# A nanobody against a Chloroflexota response regulator

The starting design was a nanobody (VHH) modelled against a response regulator from a Chloroflexota bacterium, possibly one domain of the protein. All structures and binding effects here came from computation, and none from experiment.

Target sequence: MATIVFCEDQGVVRELIWVAMKPTPHLIKVAADGQEGLELIVRMRPQLIVTDVVMPRMGGFKLAAAVRHAASLRHIPIVFMTASLQPDEIGQFAAHGAIAHIAKPFSPNELRETISDVLTGTRQHMDARFATVR

Starting nanobody, numbered sequentially rather than by an antibody scheme: QVQLQESGGGLVQAGGSLRLSCAVSGITFSVSNFYWYRQAPGKQRELVAIIQSDGSTKYADSAKGRFTISRDNTKNTVYLQMDNLKPEDTAVYYCNAQERTFFYWGQGTQVTVSS

Here is the predicted structure of the unmutated complex.
Amino acid sequence: MATIVFCEDQGVVRELIWVAMKPTPHLIKVAADGQEGLELIVRMRPQLIVTDVVMPRMGGFKLAAAVRHAASLRHIPIVFMTASLQPDEIGQFAAHGAIAHIAKPFSPNELRETISDVLTGTRQHMDARFATVR
Amino acid sequence: QVQLQESGGGLVQAGGSLRLSCAVSGITFSVSNFYWYRQAPGKQRELVAIIQSDGSTKYADSAKGRFTISRDNTKNTVYLQMDNLKPEDTAVYYCNAQERTFFYWGQGTQVTVSS
Repeated sequence: MATIVFCEDQGVVRELIWVAMKPTPHLIKVAADGQEGLELIVRMRPQLIVTDVVMPRMGGFKLAAAVRHAASLRHIPIVFMTASLQPDEIGQFAAHGAIAHIAKPFSPNELRETISDVLTGTRQHMDARFATVR
Repeated sequence: QVQLQESGGGLVQAGGSLRLSCAVSGITFSVSNFYWYRQAPGKQRELVAIIQSDGSTKYADSAKGRFTISRDNTKNTVYLQMDNLKPEDTAVYYCNAQERTFFYWGQGTQVTVSS
């Protein structure tokens, strides 16, 4: 069981997230924008952040930057959801410290598989910029 | 385990050339996309060049005309040929692999360009 914060401004996509995650043992919190998402992240200290890139008030890149600059949060893995398949835009996800991205639209299975892979560390890679001190 | 190991960095005079290598294991190389990034002290990590699985490439404006990314699917190795180097190219250079949805980083190799 892990705590996961999702950030997604589109209601239809939020409903898909709920449906996809319902059969999992994880504690899911869903924010409608990056500002609400950051408040949840600070309070809940999740094991995973999954965020859209484009959102009102605070987008996914600004959210990621805020998380990476806070010493107590910087280690939390981040996954971006995006409709873009442009390789230079995808490369910006990695530059911002994302471990993965999910293309929209996604199936419930695709979302669950990516989350499971991140949480179990099956394809784990450490980004040394954001590793915790042991 | 996925491993990306950069090599070929070092000290070079301005105007010189350097070829970086990134040896890759633990992923399916032929279907992966690869990126070179660099990070100078005190600066954010910036994208330099991209090579996709189909061989298509893209470059940051700072790299266009001077740097060439390439891949060798038989050796599972990605290269960055850097020509006409300038002091502002001084940075740690990082290889990154994208296999489907996941990103993987190398440890980086230092490039120092002296005037």

The nanobody sat with CDR3 along a short target strand containing A100 and H101, between helices. Its F102 reached toward the target's T114, D117 and V118, while its F103 lay among the target's I90, F93 and A94. Binder residues Y35, Y37, L47, I50, Q52 and K58 covered the target helix from P87 to A95. The binder's E99, Y104, W105 and R45 met a target loop running from R123 to R129.

Each mutant was built on and compared with the reference, meaning the best design up to that point.

## CDR3 and the target's R123 loop

The binder mutation Y104->L ranked lower than the starting design. Tyrosine had rested against both R123 and H125 of the target, whereas leucine kept only H125. A flat ring can lie along an arginine or a histidine, and the shorter, branched leucine probably covered this surface less well.

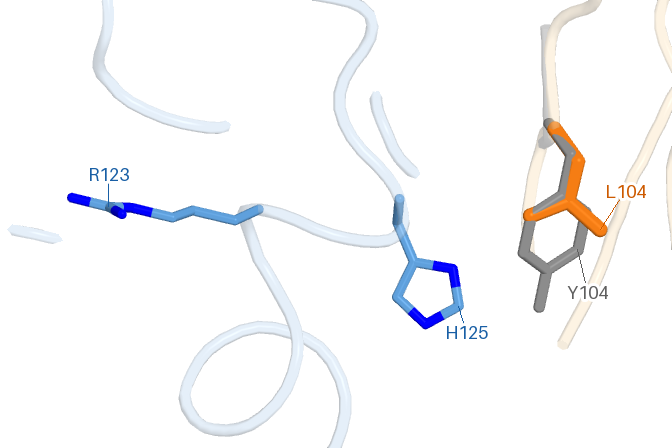
Y104->L beside the target's R123 and H125, with the old side chain gray, the new one orange and target residues blue. These views use one predicted model apiece and draw its polar contacts as dashes; a bond that most other predictions lack is treated as absent in the text.

E99->Y outperformed the reference in silico and was carried forward. The binder's glutamate had formed a salt bridge with the target's R123, yet tyrosine made no lasting contact with the target, so the contacts did not explain the gain. Exposed salt bridges can be worth little, because both charges give up favorable interactions with water to form them.

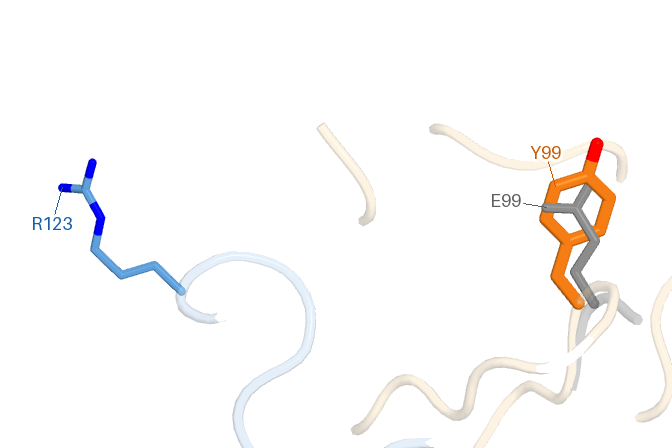
E99->Y, shown with the target's R123.

## The CDR3 phenylalanines and the target strand

Combining F102->I and F103->I was predicted to be very harmful. The binder's F102 had touched the target's I99, A100, D117 and V118, and F103 had filled a largely nonpolar patch while hydrogen bonding, backbone to backbone, with the target's I99. With both rings replaced, the complex could not be modelled reliably. This mutant alone could not show how much each mutation mattered.

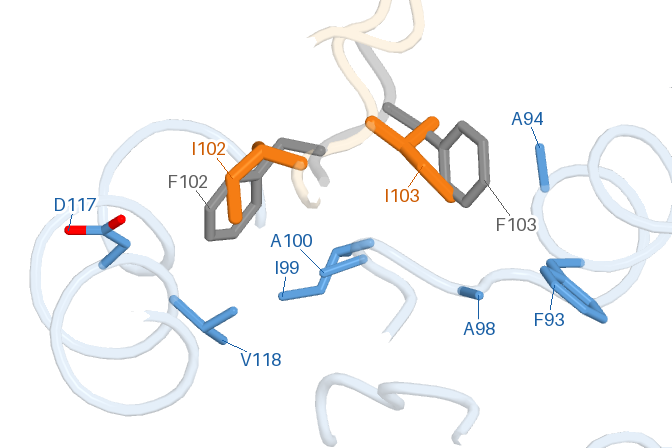
F102->I and F103->I, with the target's F93, A94, A98, I99, A100, D117 and V118.

F102->L by itself ranked far lower. Leucine still met the target's D117 and V118 but no longer reached I99 and A100. Farther away, the binder's R45 lost contact with the target's R129, and W105 lost its hydrogen bond to the target's D127. Being hydrophobic was apparently not enough at this position.

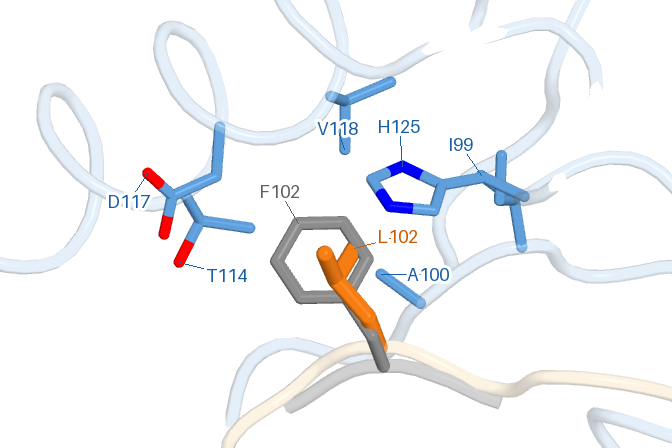
F102->L among the target's I99, A100, T114, D117 and V118.

The single mutation F102->I also underperformed by a wide margin in silico. Of the target residues that the ring had touched, isoleucine retained only D117, and the binder's R45 and W105 came away from the target's R129 and D127. This mutation was therefore enough for a large predicted loss even with F103 intact. The ring may have been needed to span the gap between the target's strand and helix.

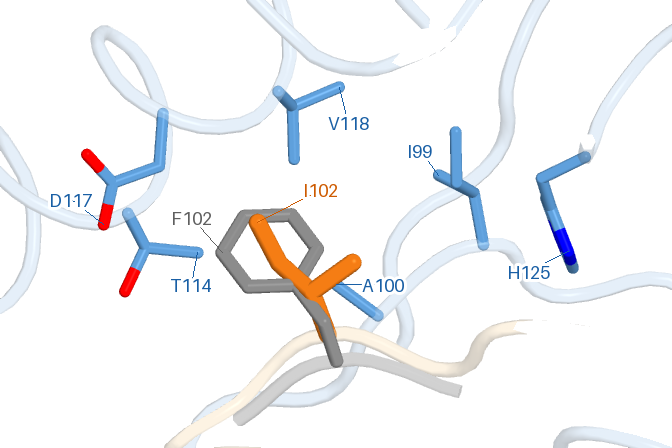
F102->I with the target's I99, A100, T114, D117 and V118.

T101->N was expected to help, and this mutant became the reference. The binder's threonine had made a backbone-to-backbone hydrogen bond with the target's H101. Asparagine preserved it, settled against that histidine, and added hydrogen bonds to the H101 backbone and to the target's T114. Its amide can both donate and accept hydrogen bonds and extends farther than threonine's hydroxyl, which plausibly suited this polar edge.

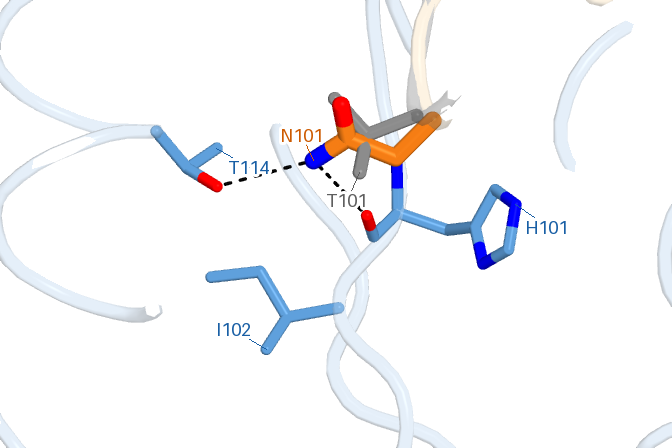
T101->N near the target's H101, I102 and T114.

## CDR1, CDR2 and the target's P87 helix

The mutation Y35->E ranked far below the reference. The binder's tyrosine had lain against the target's G91 and hydrogen bonded to the backbone of P87, while glutamate only grazed them. The binder's R45 and W105 also gained contact with the target's F130, losing the R129 contact and the D127 hydrogen bond. Glycine leaves a flat spot on a helix that a ring can cover, and a carboxylate was probably a poor substitute there.

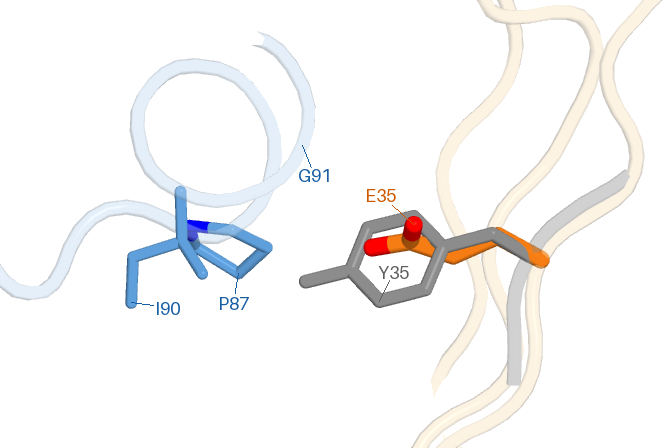
Y35->E facing the target's P87, I90 and G91.

V31->G was predicted to be harmless, with no clear gain, and was not kept. Neither valine nor glycine at this CDR1 position made a persistent contact with the target, consistent with a side chain outside the interface.

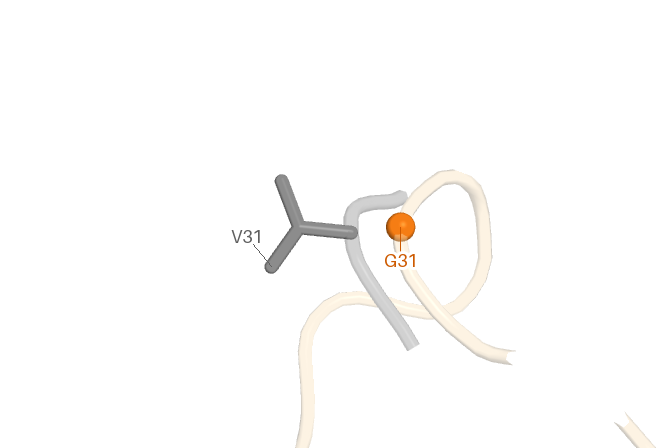
V31->G, with no target residue close enough to be drawn.

Y35->S was expected to hurt badly. Serine held on to neither P87 nor G91 of the target. The binder's Y37, L47 and R45 also lost their packing against the target's G91, D88 and R129, respectively. A hydroxyl on so short a side chain could not stand in for tyrosine, which suggested that the ring supported the fit of its neighbors too.

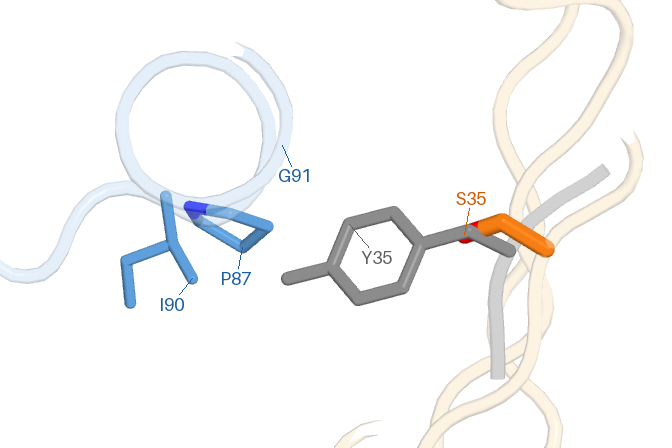
Y35->S with the target's P87, I90 and G91.

In CDR2, I50->T underperformed in silico. Isoleucine had fitted against the target's P87 and D88, but threonine scarcely reached either. Both side chains branch at the beta carbon, so the likely cost was the loss of length and nonpolar surface beside the proline ring.

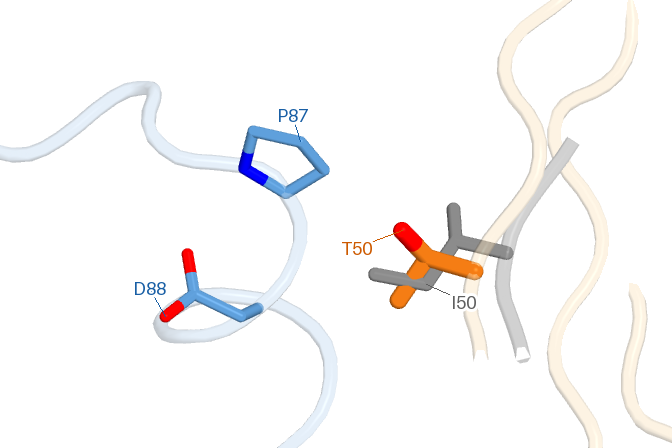
I50->T next to the target's P87 and D88.

Y35->F ranked about level with the reference, which stayed unchanged. Phenylalanine kept the contact with the target's G91 but could not hydrogen bond to P87. A hydrogen bond that the reference made from the binder's V2 backbone to the target's Q124 also disappeared. Taken with the glutamate and serine mutants, this implied that the ring mattered much more than the hydroxyl.

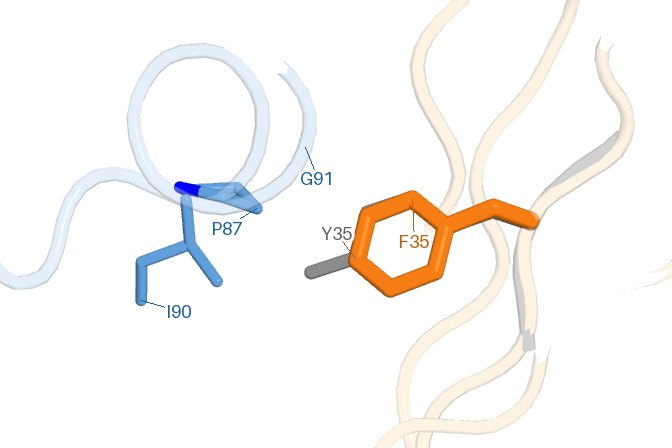
Y35->F beside the target's P87, I90 and G91.

## The nonpolar patches under CDR3

F102->M was predicted to be harmful. In this reference, the binder's ring touched the target's A100, D117, V118 and R123, whereas methionine met I99 and V118. Again R45 left the target's R129 and W105 lost its hydrogen bond to the target's D127. The drop was milder than with leucine or isoleucine, although against a different reference. A long, flexible chain may have imitated the ring in part.

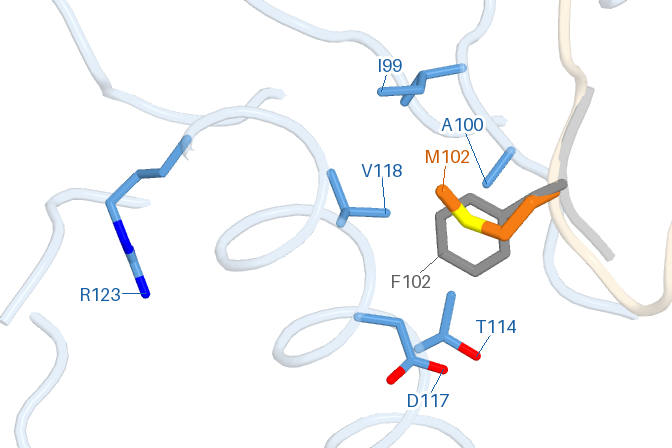
F102->M among the target's I99, A100, D117, V118 and R123.

With F103->L, the design ranked much lower. Leucine kept the backbone hydrogen bond to the target's I99 and its contacts with F93, A94 and A98, but lost I90, A100 and H101. The binder's Q98 gained contact with the target's I90 while losing its hydrogen bond to H101, and several more distant contacts changed. The site seemed to need phenylalanine's full breadth, since backbone pairing alone did not preserve the ranking.

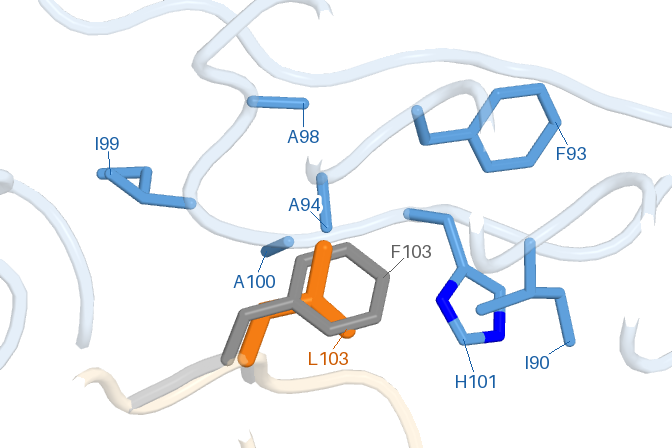
F103->L with the target's I90, F93, A94, A98, I99, A100 and H101.

## Polar contacts at the target's D88 and H101

The CDR2 mutation K58->L was expected to hurt. Lysine had both leaned against the target's D88 and formed a salt bridge with it. Leucine kept the contact without the charge, and the binder's V2 lost its hydrogen bond to the target's Q124. Unlike the pairing at binder position 99, this salt bridge appeared to contribute, so such pairs had to be judged individually.

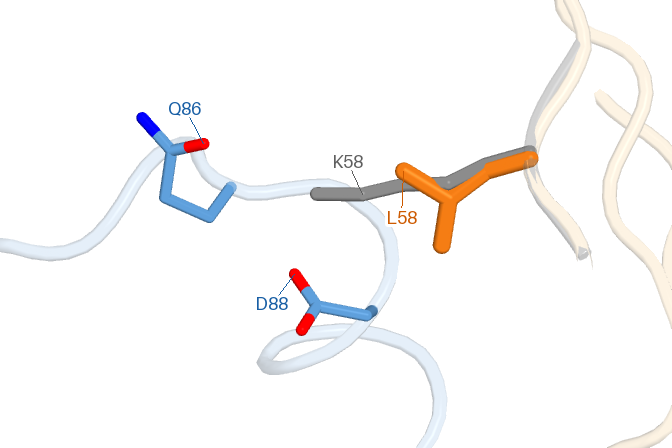
K58->L near the target's Q86 and D88.

S53->T together with Q98->D ranked higher, and both mutations were carried forward. Binder position 53 had no lasting target contact before or after. At binder position 98, aspartate kept glutamine's hydrogen bond to the target's H101 and also fitted snugly against it. Meanwhile, the binder's N101 gave up the hydrogen bonds it had added to the target's H101 backbone and T114. A short carboxylate is a plausible partner for histidine, but neither mutation was tested alone, so the gain belonged to the pair.

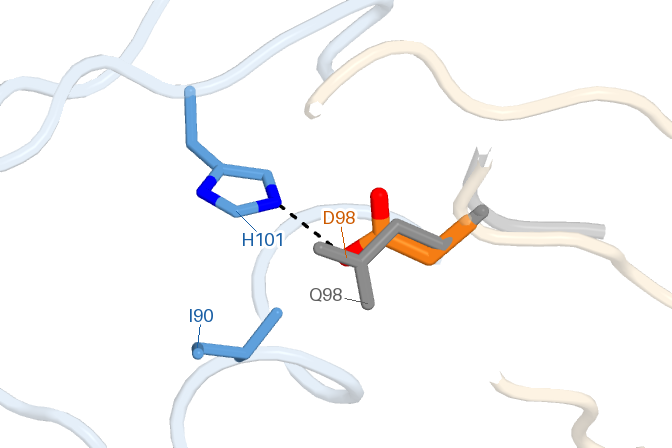
Q98->D with the target's I90 and H101.

## CDR3 beside the target's H125

Made on this new reference, Y104->L underperformed in silico. The binder's tyrosine had rested on the target's H125, while leucine found no steady partner. The nanobody shifted on the target, separating R45 from the target's R129 and breaking the hydrogen bond from W105 to the target's D127. As in the starting design, leucine seemed a poorer match for this loop than the ring.

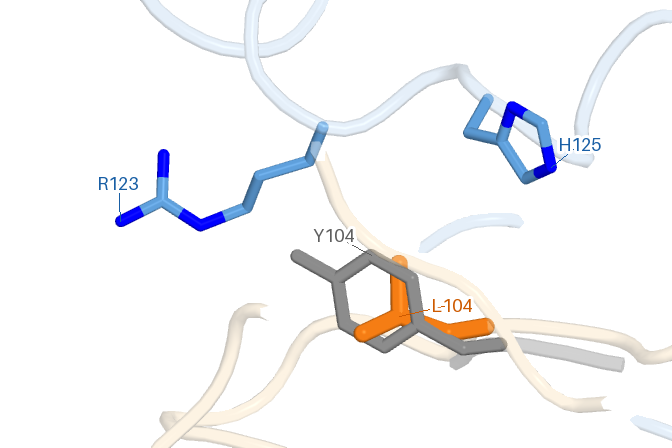
Y104->L with the target's R123 and H125.

The pairing of F102->H and Y104->F ranked lower than the reference. At binder position 102, histidine kept the target's A100 but exchanged T114, D117 and V118 for R123 and H125. At position 104, phenylalanine met the target's R123 instead of H125. The binder's W105 gained the target's F130 but lost its D127 hydrogen bond, and R45 lost R129. A smaller, more polar ring may have suited the site by V118 poorly, though the two effects could not be separated.

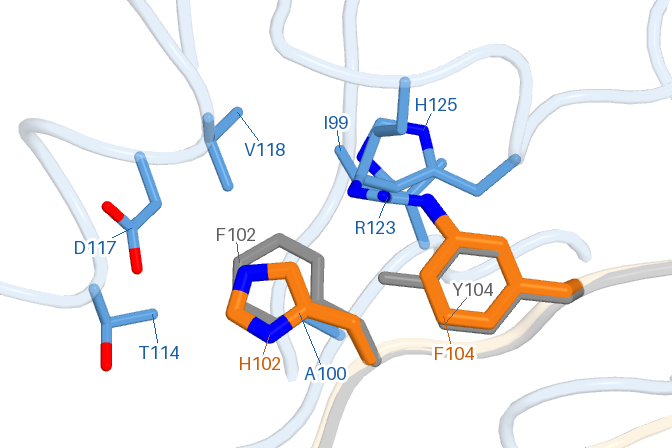
F102->H and Y104->F with the target's A100, T114, D117, V118, R123 and H125.

## The whole interface

The best design carried S53->T, Q98->D, E99->Y and T101->N. It ranked far higher than the starting design, and its interface was predicted with confidence.

Final nanobody: QVQLQESGGGLVQAGGSLRLSCAVSGITFSVSNFYWYRQAPGKQRELVAIIQTDGSTKYADSAKGRFTISRDNTKNTVYLQMDNLKPEDTAVYYCNADYRNFFYWGQGTQVTVSS

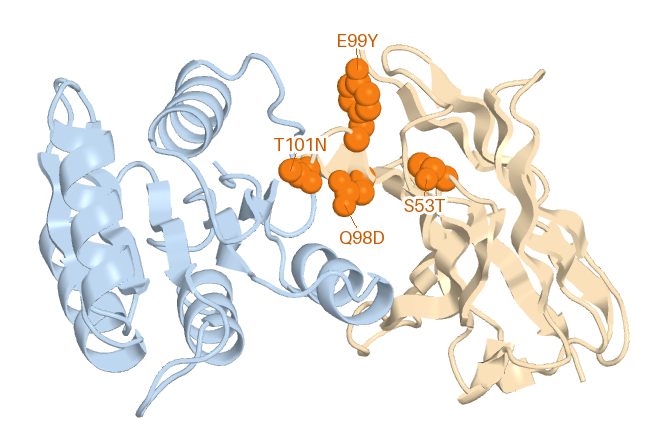
The final complex, with the target pale blue, the binder pale orange and side chains that differ from the start as orange spheres.

The predictions favored an interface carried by aromatic binder residues: F103 in the patch around the target's I90, F93 and A94, F102 between the target's A100 and V118, and tyrosine or phenylalanine at position 35 over the target's G91. Supporting these were Y104 against the target's H125, the nonpolar I50 by P87, and the positive K58 opposite D88. Around the target's H101, they favored short polar side chains, N101 and D98, although D98 was only assessed together with T53. Tyrosine was preferred to glutamate at binder position 99, for reasons the contacts left unclear.

The changes to avoid, by these predictions, were aliphatic replacements at binder positions 102, 103 and 104, small or acidic residues at 35, a smaller polar residue at 50, and loss of the charge at 58.